The target is FliS from Bacillus sp. FJAT-27225, a flagellar protein whose family is known for chaperoning flagellin. The site considered here is formed by two helical stretches and their neighbouring loops, and the binder is a nanobody of 124 residues. All structures and effects on binding are computed predictions, not measurements.

Target sequence, possibly one domain of the protein: MDIETLEELLLGNTGLLISLRMGDGVQQVKVSQIIEVIDHLSEEWAESESIPKKAANLFVDLYAAAYSTLGLYSEEEMIRIEDAVDKIMDSVRKCWSDKTV

Starting nanobody: QVQLQESGGGLVQAGGSLRLSCATSTHLSSILIMAWFRQAPGKEREFVAVLNLDTGATDYANSVKNRFTISRDNAKNTVYLQMNSLKPEDTAVYYCAARPKDLPPGGGIRFLNWGQGTQVTVSS

Predicted complex (target, then binder):
Amino acid sequence: MDIETLEELLLGNTGLLISLRMGDGVQQVKVSQIIEVIDHLSEEWAESESIPKKAANLFVDLYAAAYSTLGLYSEEEMIRIEDAVDKIMDSVRKCWSDKTV
Amino acid sequence: QVQLQESGGGLVQAGGSLRLSCATSTHLSSILIMAWFRQAPGKEREFVAVLNLDTGATDYANSVKNRFTISRDNAKNTVYLQMNSLKPEDTAVYYCAARPKDLPPGGGIRFLNWGQGTQVTVSS
């Protein structure tokens, strides 16, 4: 899986951010697919001192964009969304973390 | 089936303002989410703004934040997009979309109720 696949999963017509903005909430299958792609990319980059600029562009606003949608949802739904976003961000941090984190 | 009709598009100079309207065929009380998307030539349709009609919460694309405001008039069953400080890159066909309260989740944007679009052209 590559960075273009990640972009589609986040920003595509059924992507995470579009679904959140339209009141569709989080879909667990989509969250799992996103985590799988990010974890795969993290392993590919493990020997590098850098990540691609396109990846950095996707990651820099991901947390903020997802969290800005929370006001659209009930408290119960917000908790599920926060949990999903936290799991995704755990995977994002692997892309530049030392393994002792 | 919620029917949507956009209006208010046109030609405007950079720095100018327009207000788009989206009239609905039903009371806004039957709709959960109203949103604006736009599509420039050769580009994919992109999100602009969203309003949750139950809570009043809004969200905006970063490119339009602080320049565009989504609002509603319940008596007229109409949602608006106030566009200020317009830029040439705002040139697009603007679409409103509705998510009815009875629409099941998981379908993405293709199952929303969509308007026909209104052209906005911003000249420099």

Numbering runs sequentially along each chain and does not follow an antibody scheme. Residues belong to the nanobody unless attributed to the target.

In the starting model, Ile33 and Ala35 of the first binding loop (CDR1), framework Phe37 and Leu112 of CDR3 gather around target Met22, while framework Phe47 rests against target Arg21. CDR2 meets target Leu72 through Val50, Asn52 and Ala57, and target Ser68 through Asp59. In CDR3, Arg99 and Gly106 engage target Asp24, and Ile109 lies against target Asn13 and Ile18.

## Step 1: Gly107Pro

Under Gly107Pro, binding is predicted to be severely impaired. The CDR3 glycine only grazes target Asp24, yet with proline the nanobody cannot be placed reliably. Since so little contact is at stake, proline's rigid ring probably distorts the loop backbone. Gly107 stays.

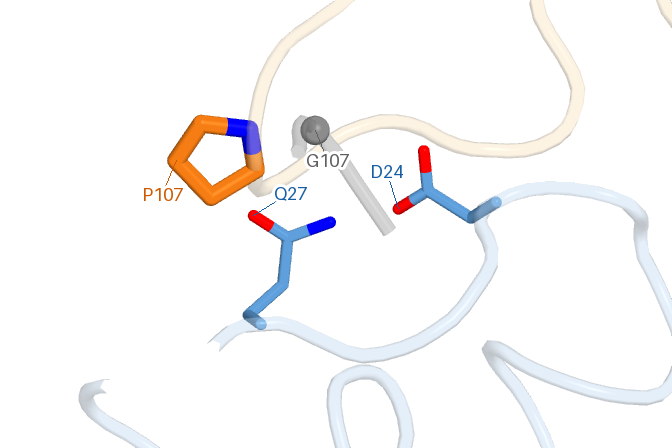
Gly107Pro overlaid on the earlier pose, with the old residue in gray, the new in orange, and target Asp24 and Gln27 in blue. Here and below, any dashes link polar atoms that lie close in one sampled model; a bond that most other predictions lack is treated as absent in the text.

## Step 2: Thr55Asp

For Thr55Asp, the prediction is much weaker binding than in the best design so far. Thr55, in CDR2, makes only glancing contact with target Gly71, and the aspartate variant has no dependable docked arrangement. A negative charge may be unwelcome at this edge of the site. The replacement is dropped.

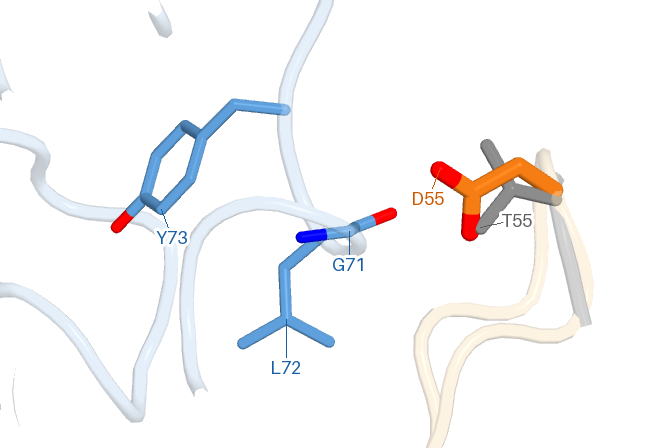
Thr55Asp overlaid on the earlier pose, beside target Gly71, Leu72 and Tyr73.

## Step 3: Leu112Val

With Leu112Val, the nanobody is expected to bind far more loosely. Leucine presses against target Met22, whereas the valine variant yields no trustworthy complex. Valine is also hydrophobic but shorter, so it may leave the methionine poorly covered. Leu112 stays.

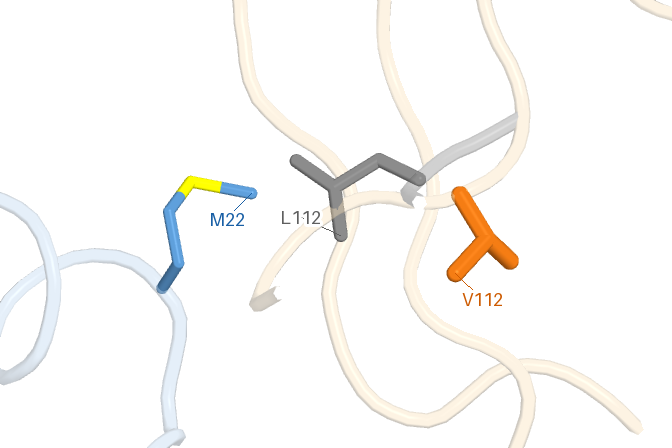
Leu112Val overlaid on the earlier pose, beside target Met22.

## Step 4: Arg99Lys

Following Arg99Lys, predicted affinity increases over the best design so far. Arginine lies against target Asp24 and forms a salt bridge with it, a close pairing of opposite charges. Lysine keeps the bridge and adds a hydrogen bond to the backbone of target Met22, suggesting that its compact charged tip fits better here.

Elsewhere, Asp59 gains contact with target Thr69, Ala35 eases away from target Met22, and Asn52 loses its hydrogen bond to the backbone of target Leu72. Lys99 is carried forward.

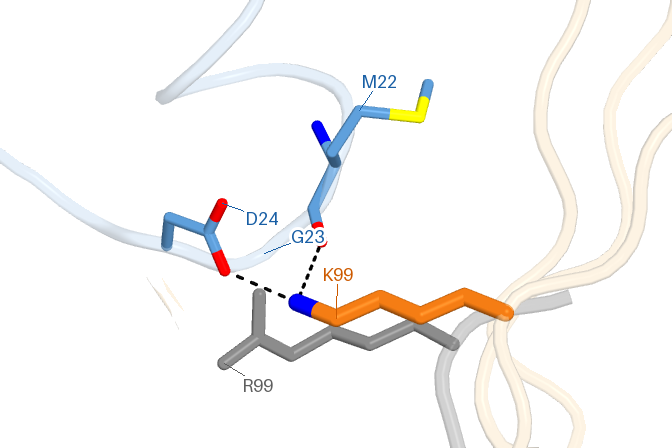
Arg99Lys with target Met22, Gly23 and Asp24.

## Step 5: Asp59Leu

Modelled binding under Asp59Leu is greatly impaired. Aspartate hydrogen-bonds to target Ser68 and sits against both that residue and target Thr69. With leucine, no reliable placement emerges. Its side chain cannot form hydrogen bonds, which probably makes it a poor partner for this polar patch. Asp59 is retained.

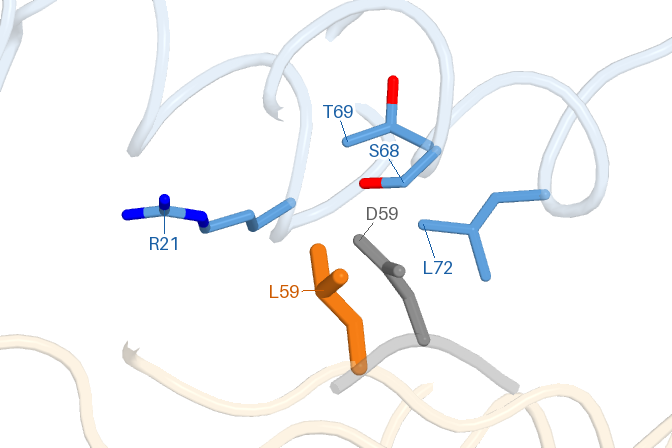
Asp59Leu with target Arg21, Ser68, Thr69 and Leu72.

## Step 6: Lys99Tyr

For Lys99Tyr, the computed result is a large weakening of binding. Lysine links to both target Asp24 and the backbone of target Met22, while the tyrosine variant cannot be docked with confidence. A neutral ring cannot supply the salt bridge, and its bulk may also crowd the site. Lys99 remains.

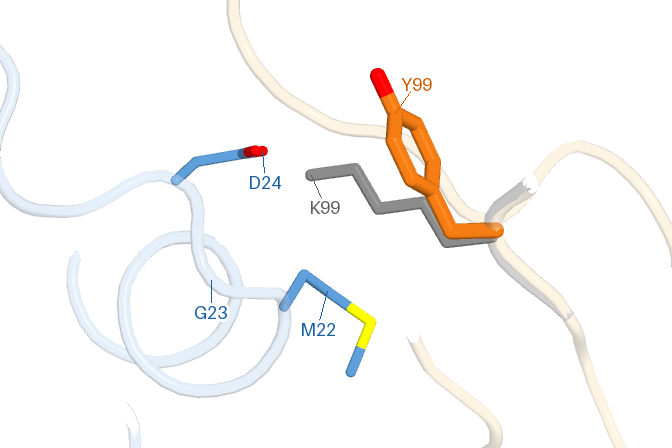
Lys99Tyr overlaid on the earlier pose, beside target Met22, Gly23 and Asp24.

## Step 7: Asn52Ile

With Asn52Ile, the nanobody is predicted to bind more loosely. Asparagine only brushes target Leu72, and isoleucine makes fuller contact. Asp59 also reaches that leucine, and the Gly108 backbone gains a hydrogen bond to target Asp24. However, Phe37 leaves target Ile18, and Lys99 loses its bond to the backbone of target Met22. These losses may outweigh the added packing, and the replacement is set aside.

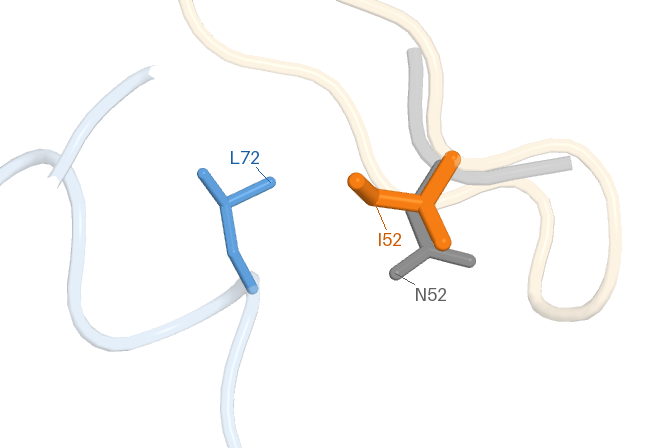
Asn52Ile beside target Leu72.

## Step 8: Ala35Leu, Val50Ala and Ala57Val

Following Ala35Leu, Val50Ala and Ala57Val together, computed affinity decreases. Leu35 meets target Met22 more fully than alanine does, but Phe37 loses contact with target Ile18 and Met22. Both CDR2 positions let go of target Leu72: Ala50 merely skims target Arg21, and Val57 rests on target Gly71. Poorer hydrophobic coverage is a plausible cause, though no single replacement can be blamed. None is kept.

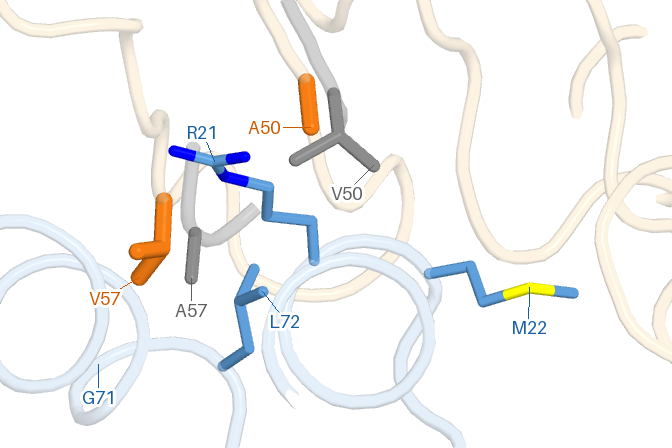
Ala57Val and Val50Ala with target Arg21, Met22, Gly71 and Leu72.

## Step 9: Ile109Trp

Under Ile109Trp, predicted binding is essentially preserved. Both residues lie against target Asn13 and Ile18 and make a backbone-to-backbone hydrogen bond with that asparagine. The variant adds bonds to target Asn13 from the backbones of Trp109 and Arg110, while Phe37 loses target Ile18. The gains and the loss may cancel, and Ile109 stays.

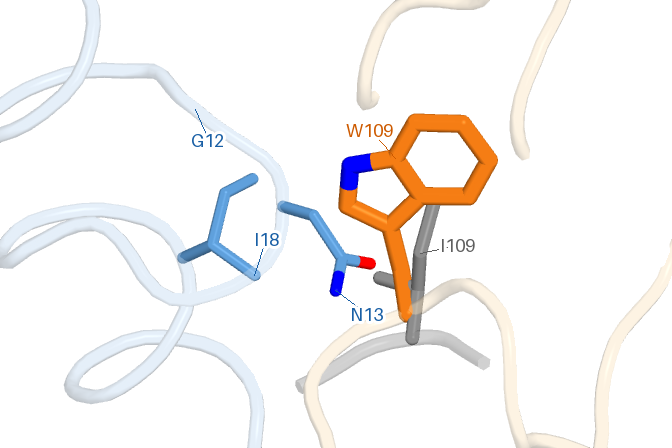
Ile109Trp with target Gly12, Asn13 and Ile18.

## Step 10: Arg110Glu

For Arg110Glu, the prediction is improved binding relative to the best design so far. The CDR3 arginine scarcely reaches target Thr14, and glutamate has no consistent partner on the target at this stage. Val50 even loses its contact with target Leu72, so the contacts do not explain the gain. Glu110 is carried forward.

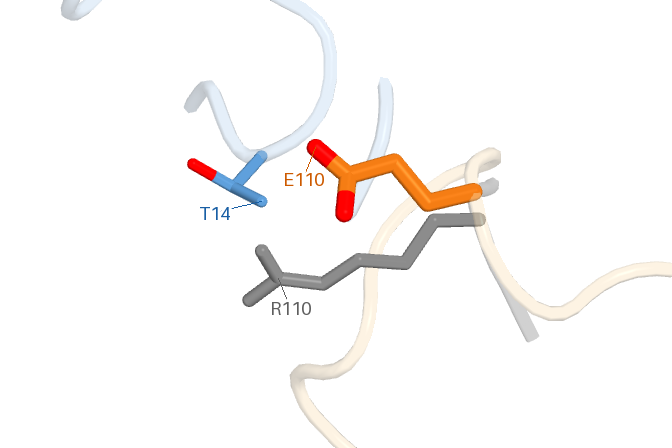
Arg110Glu with target Thr14.

## Step 11: Ala35Tyr

With Ala35Tyr, the nanobody is modelled as binding much more loosely. Alanine lightly touches target Met22, and tyrosine leaves the arrangement of the complex uncertain. Several side chains already surround that methionine, so there is probably no room for a large ring at this position. Ala35 is retained.

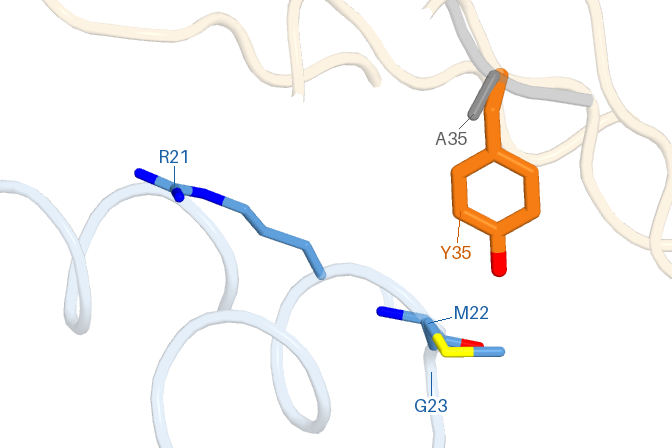
Ala35Tyr with target Arg21, Met22 and Gly23.

## Step 12: Asp59Val

Following Asp59Val, predicted affinity falls below that of the best design so far. Valine keeps contact with target Thr69 and reaches target Leu72, but gives up both the packing and the hydrogen bond with target Ser68. The penalty is milder than with leucine, and together the two results suggest that this position prefers a polar or charged group. Asp59 stays.

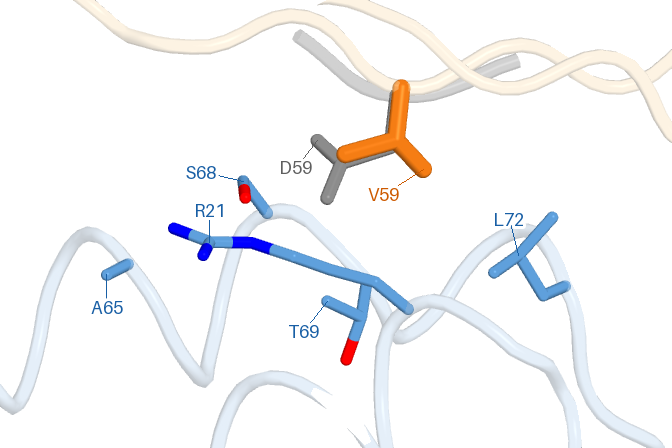
Asp59Val with target Arg21, Ala65, Ser68, Thr69 and Leu72.

## Step 13: Pro105Ala

Binding under Pro105Ala is expected to be about the same. The CDR3 proline just grazes target Asp24, while alanine settles against it. The extra contact brings no clear benefit, and the loop apparently does not depend on proline's rigidity here. The design keeps Pro105.

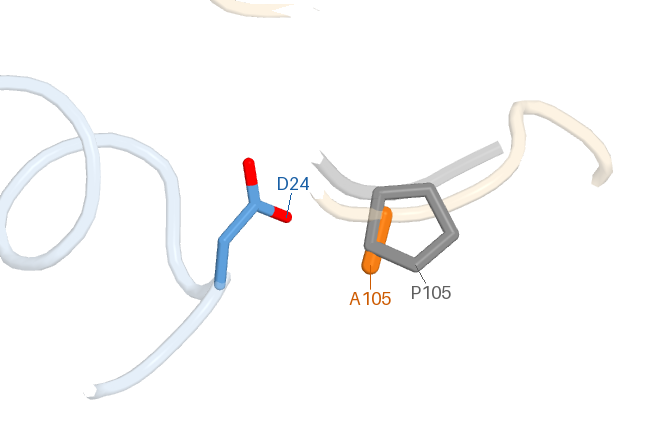
Pro105Ala beside target Asp24.

## Step 14: Asn52Arg

For Asn52Arg, the computed result is stronger binding. Where asparagine hardly meets target Leu72, arginine hydrogen-bonds to its backbone, and Val50 regains contact with the same residue. Set beside the isoleucine result, this suggests that a long hydrogen-bond donor serves position 52 better than hydrophobic bulk. Arg52 is carried forward.

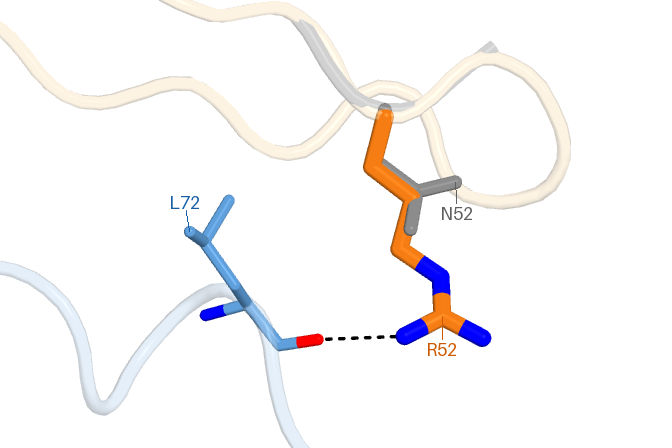
Asn52Arg beside target Leu72.

## Step 15: Thr55Arg, Gly107Ile and Leu112Tyr

With Thr55Arg, Gly107Ile and Leu112Tyr together, the nanobody is predicted to bind more tightly. Thr55 has no persistent contact, whereas Arg55 hydrogen-bonds to the backbones of target Leu72 and Tyr73 and lies along target Tyr73 and Ser74. Position 107 stays peripheral, its light contacts moving from target Asn13 and Thr14 to target Thr14 and Asp24. Tyr112 covers target Met22, as leucine does.

Arg52 changes partners, exchanging its bond to target Leu72 for one to the backbone of target Gly23 and a salt bridge with target Glu77. Ile33 gains contact with target Asp24, while Phe37 loses target Ile18 and Asp59 loses its hydrogen bond to target Ser68. The new CDR2 network is a plausible source of the gain, but the three replacements cannot be credited separately. All are carried forward.

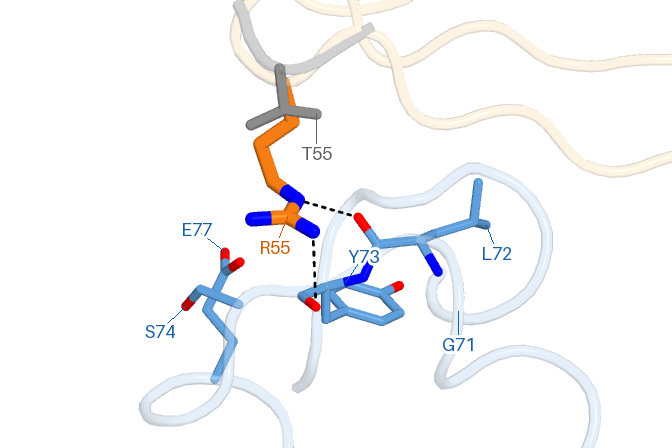
Thr55Arg with target Gly71, Leu72, Tyr73, Ser74 and Glu77, the earlier binder overlaid on the new pose.

## Step 16: Ile109Val

Following Ile109Val, modelled affinity is roughly maintained. Isoleucine contacts target Asn13 and Ile18 and shares a backbone hydrogen bond with the former, while valine leans on target Met22 instead. Considering tryptophan too, this position seems to accept hydrophobic side chains of quite different sizes. Ile109 remains.

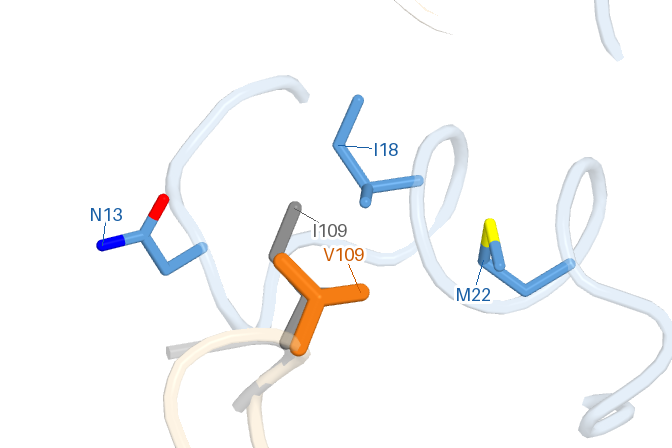
Ile109Val with target Asn13, Ile18 and Met22.

## Step 17: Glu110Lys

Under Glu110Lys, predicted binding is largely preserved. By now glutamate touches and hydrogen-bonds to target Asn13. Lysine also touches it, bonding through its own backbone. Nearby, Ile109 trades packing against target Asn13 for another backbone hydrogen bond to it, and reaches target Met22. Because reversing the charge matters so little, charge alone is unlikely to explain the earlier gain from Arg110Glu. Glu110 stays.

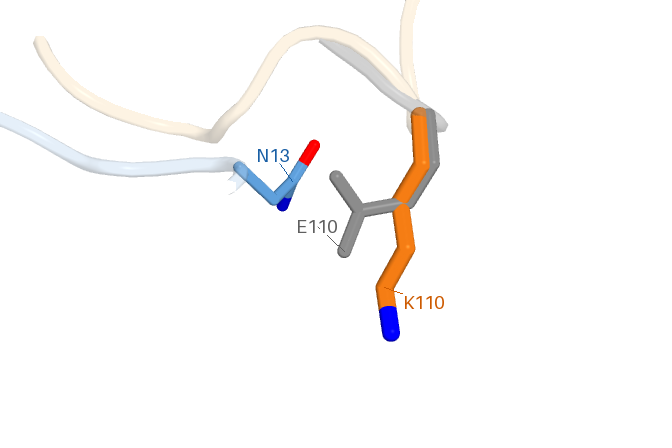
Glu110Lys beside target Asn13.

## Step 18: Gly108Leu

For Gly108Leu, the prediction is weakened binding. Glycine only skims target Asn13 and Thr14, and leucine presses against both, but Ile109 loses its backbone-to-backbone hydrogen bond with target Asn13. The added side chain may hold the two loops apart or bend CDR3 unfavorably. Gly108 is retained.

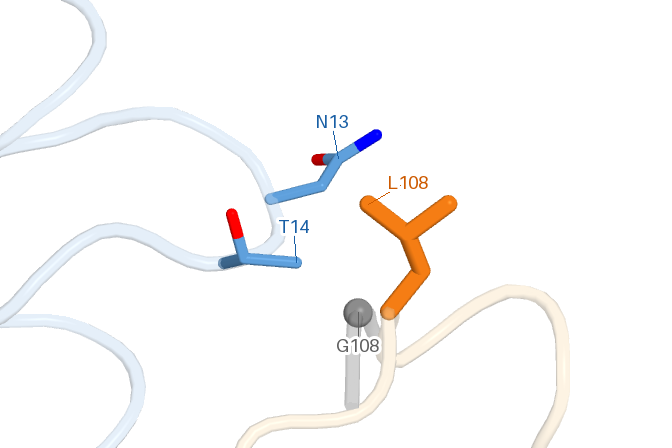
Gly108Leu with target Asn13 and Thr14.

## Step 19: Ile33Gly

With Ile33Gly, the nanobody is expected to bind far more loosely. Isoleucine lies against target Met22 and Asp24, whereas glycine hardly reaches the methionine, and the nanobody shifts on the target. Ala35 moves onto target Met22 as Phe47 leaves it, Arg52 switches from the backbone of target Gly23 to that of target Leu72, and Arg55 loses its bond to target Tyr73. Ile33 therefore appears to help seat the whole interface, and it stays.

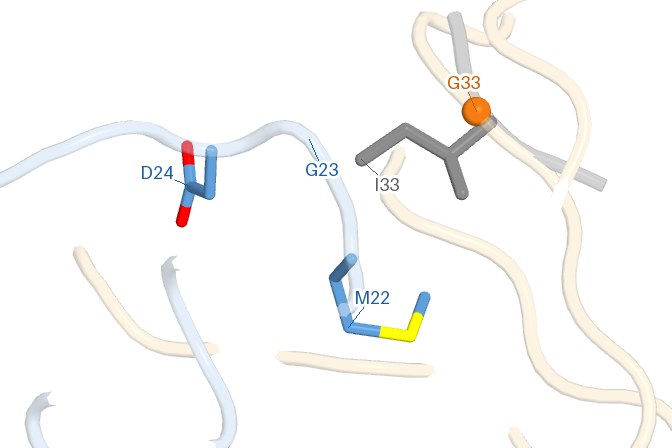
Ile33Gly with target Met22, Gly23 and Asp24.

## The resulting design

The best design overall carries Asn52Arg, Thr55Arg, Arg99Lys, Gly107Ile, Arg110Glu and Leu112Tyr. It is predicted to bind far better than the starting nanobody, and its interface is modelled with confidence.

Final nanobody: QVQLQESGGGLVQAGGSLRLSCATSTHLSSILIMAWFRQAPGKEREFVAVLRLDRGATDYANSVKNRFTISRDNAKNTVYLQMNSLKPEDTAVYYCAAKPKDLPPGIGIEFYNWGQGTQVTVSS

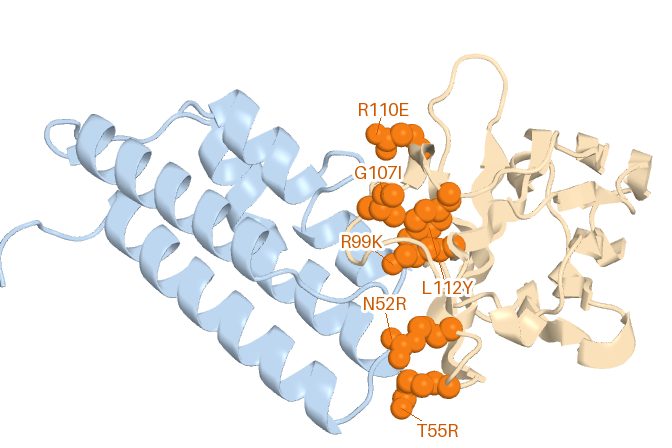
The whole final complex, with the target in pale blue, the nanobody in pale orange and the side chains that differ from the start as orange spheres.

## What this target wants from a binder

The predictions favor a hydrophobic enclosure around target Met22, built from Ile33, Phe37, Phe47, Val50 and a large side chain such as leucine or tyrosine at 112, with position 35 kept small. Val50 and Ala57 cover target Leu72, and a hydrophobic residue at 109, where size matters little, adds packing nearby.

Around this core, they favor charged side chains with specific partners. Lysine at 99 pairs with target Asp24, which also bonds to the Gly106 backbone. Arginine at 52 reaches the target backbone and target Glu77. Arginine at 55 bonds to the backbones of target Leu72 and Tyr73, although it is tested only alongside other replacements. Position 59 does best with aspartate, which bonds to target Ser68 early on and pairs with target Arg21 in the final model. At 110, glutamate and lysine serve about equally.

The predictions argue against stripping the side chain from 33, shortening 112 to valine, or placing a large ring at 35 or 99. They also disfavor aspartate at 55 and aliphatic replacements at 52 or 59. In CDR3, they favor avoiding proline at 107 and keeping glycine at 108, where extra bulk adds contact but lowers predicted affinity.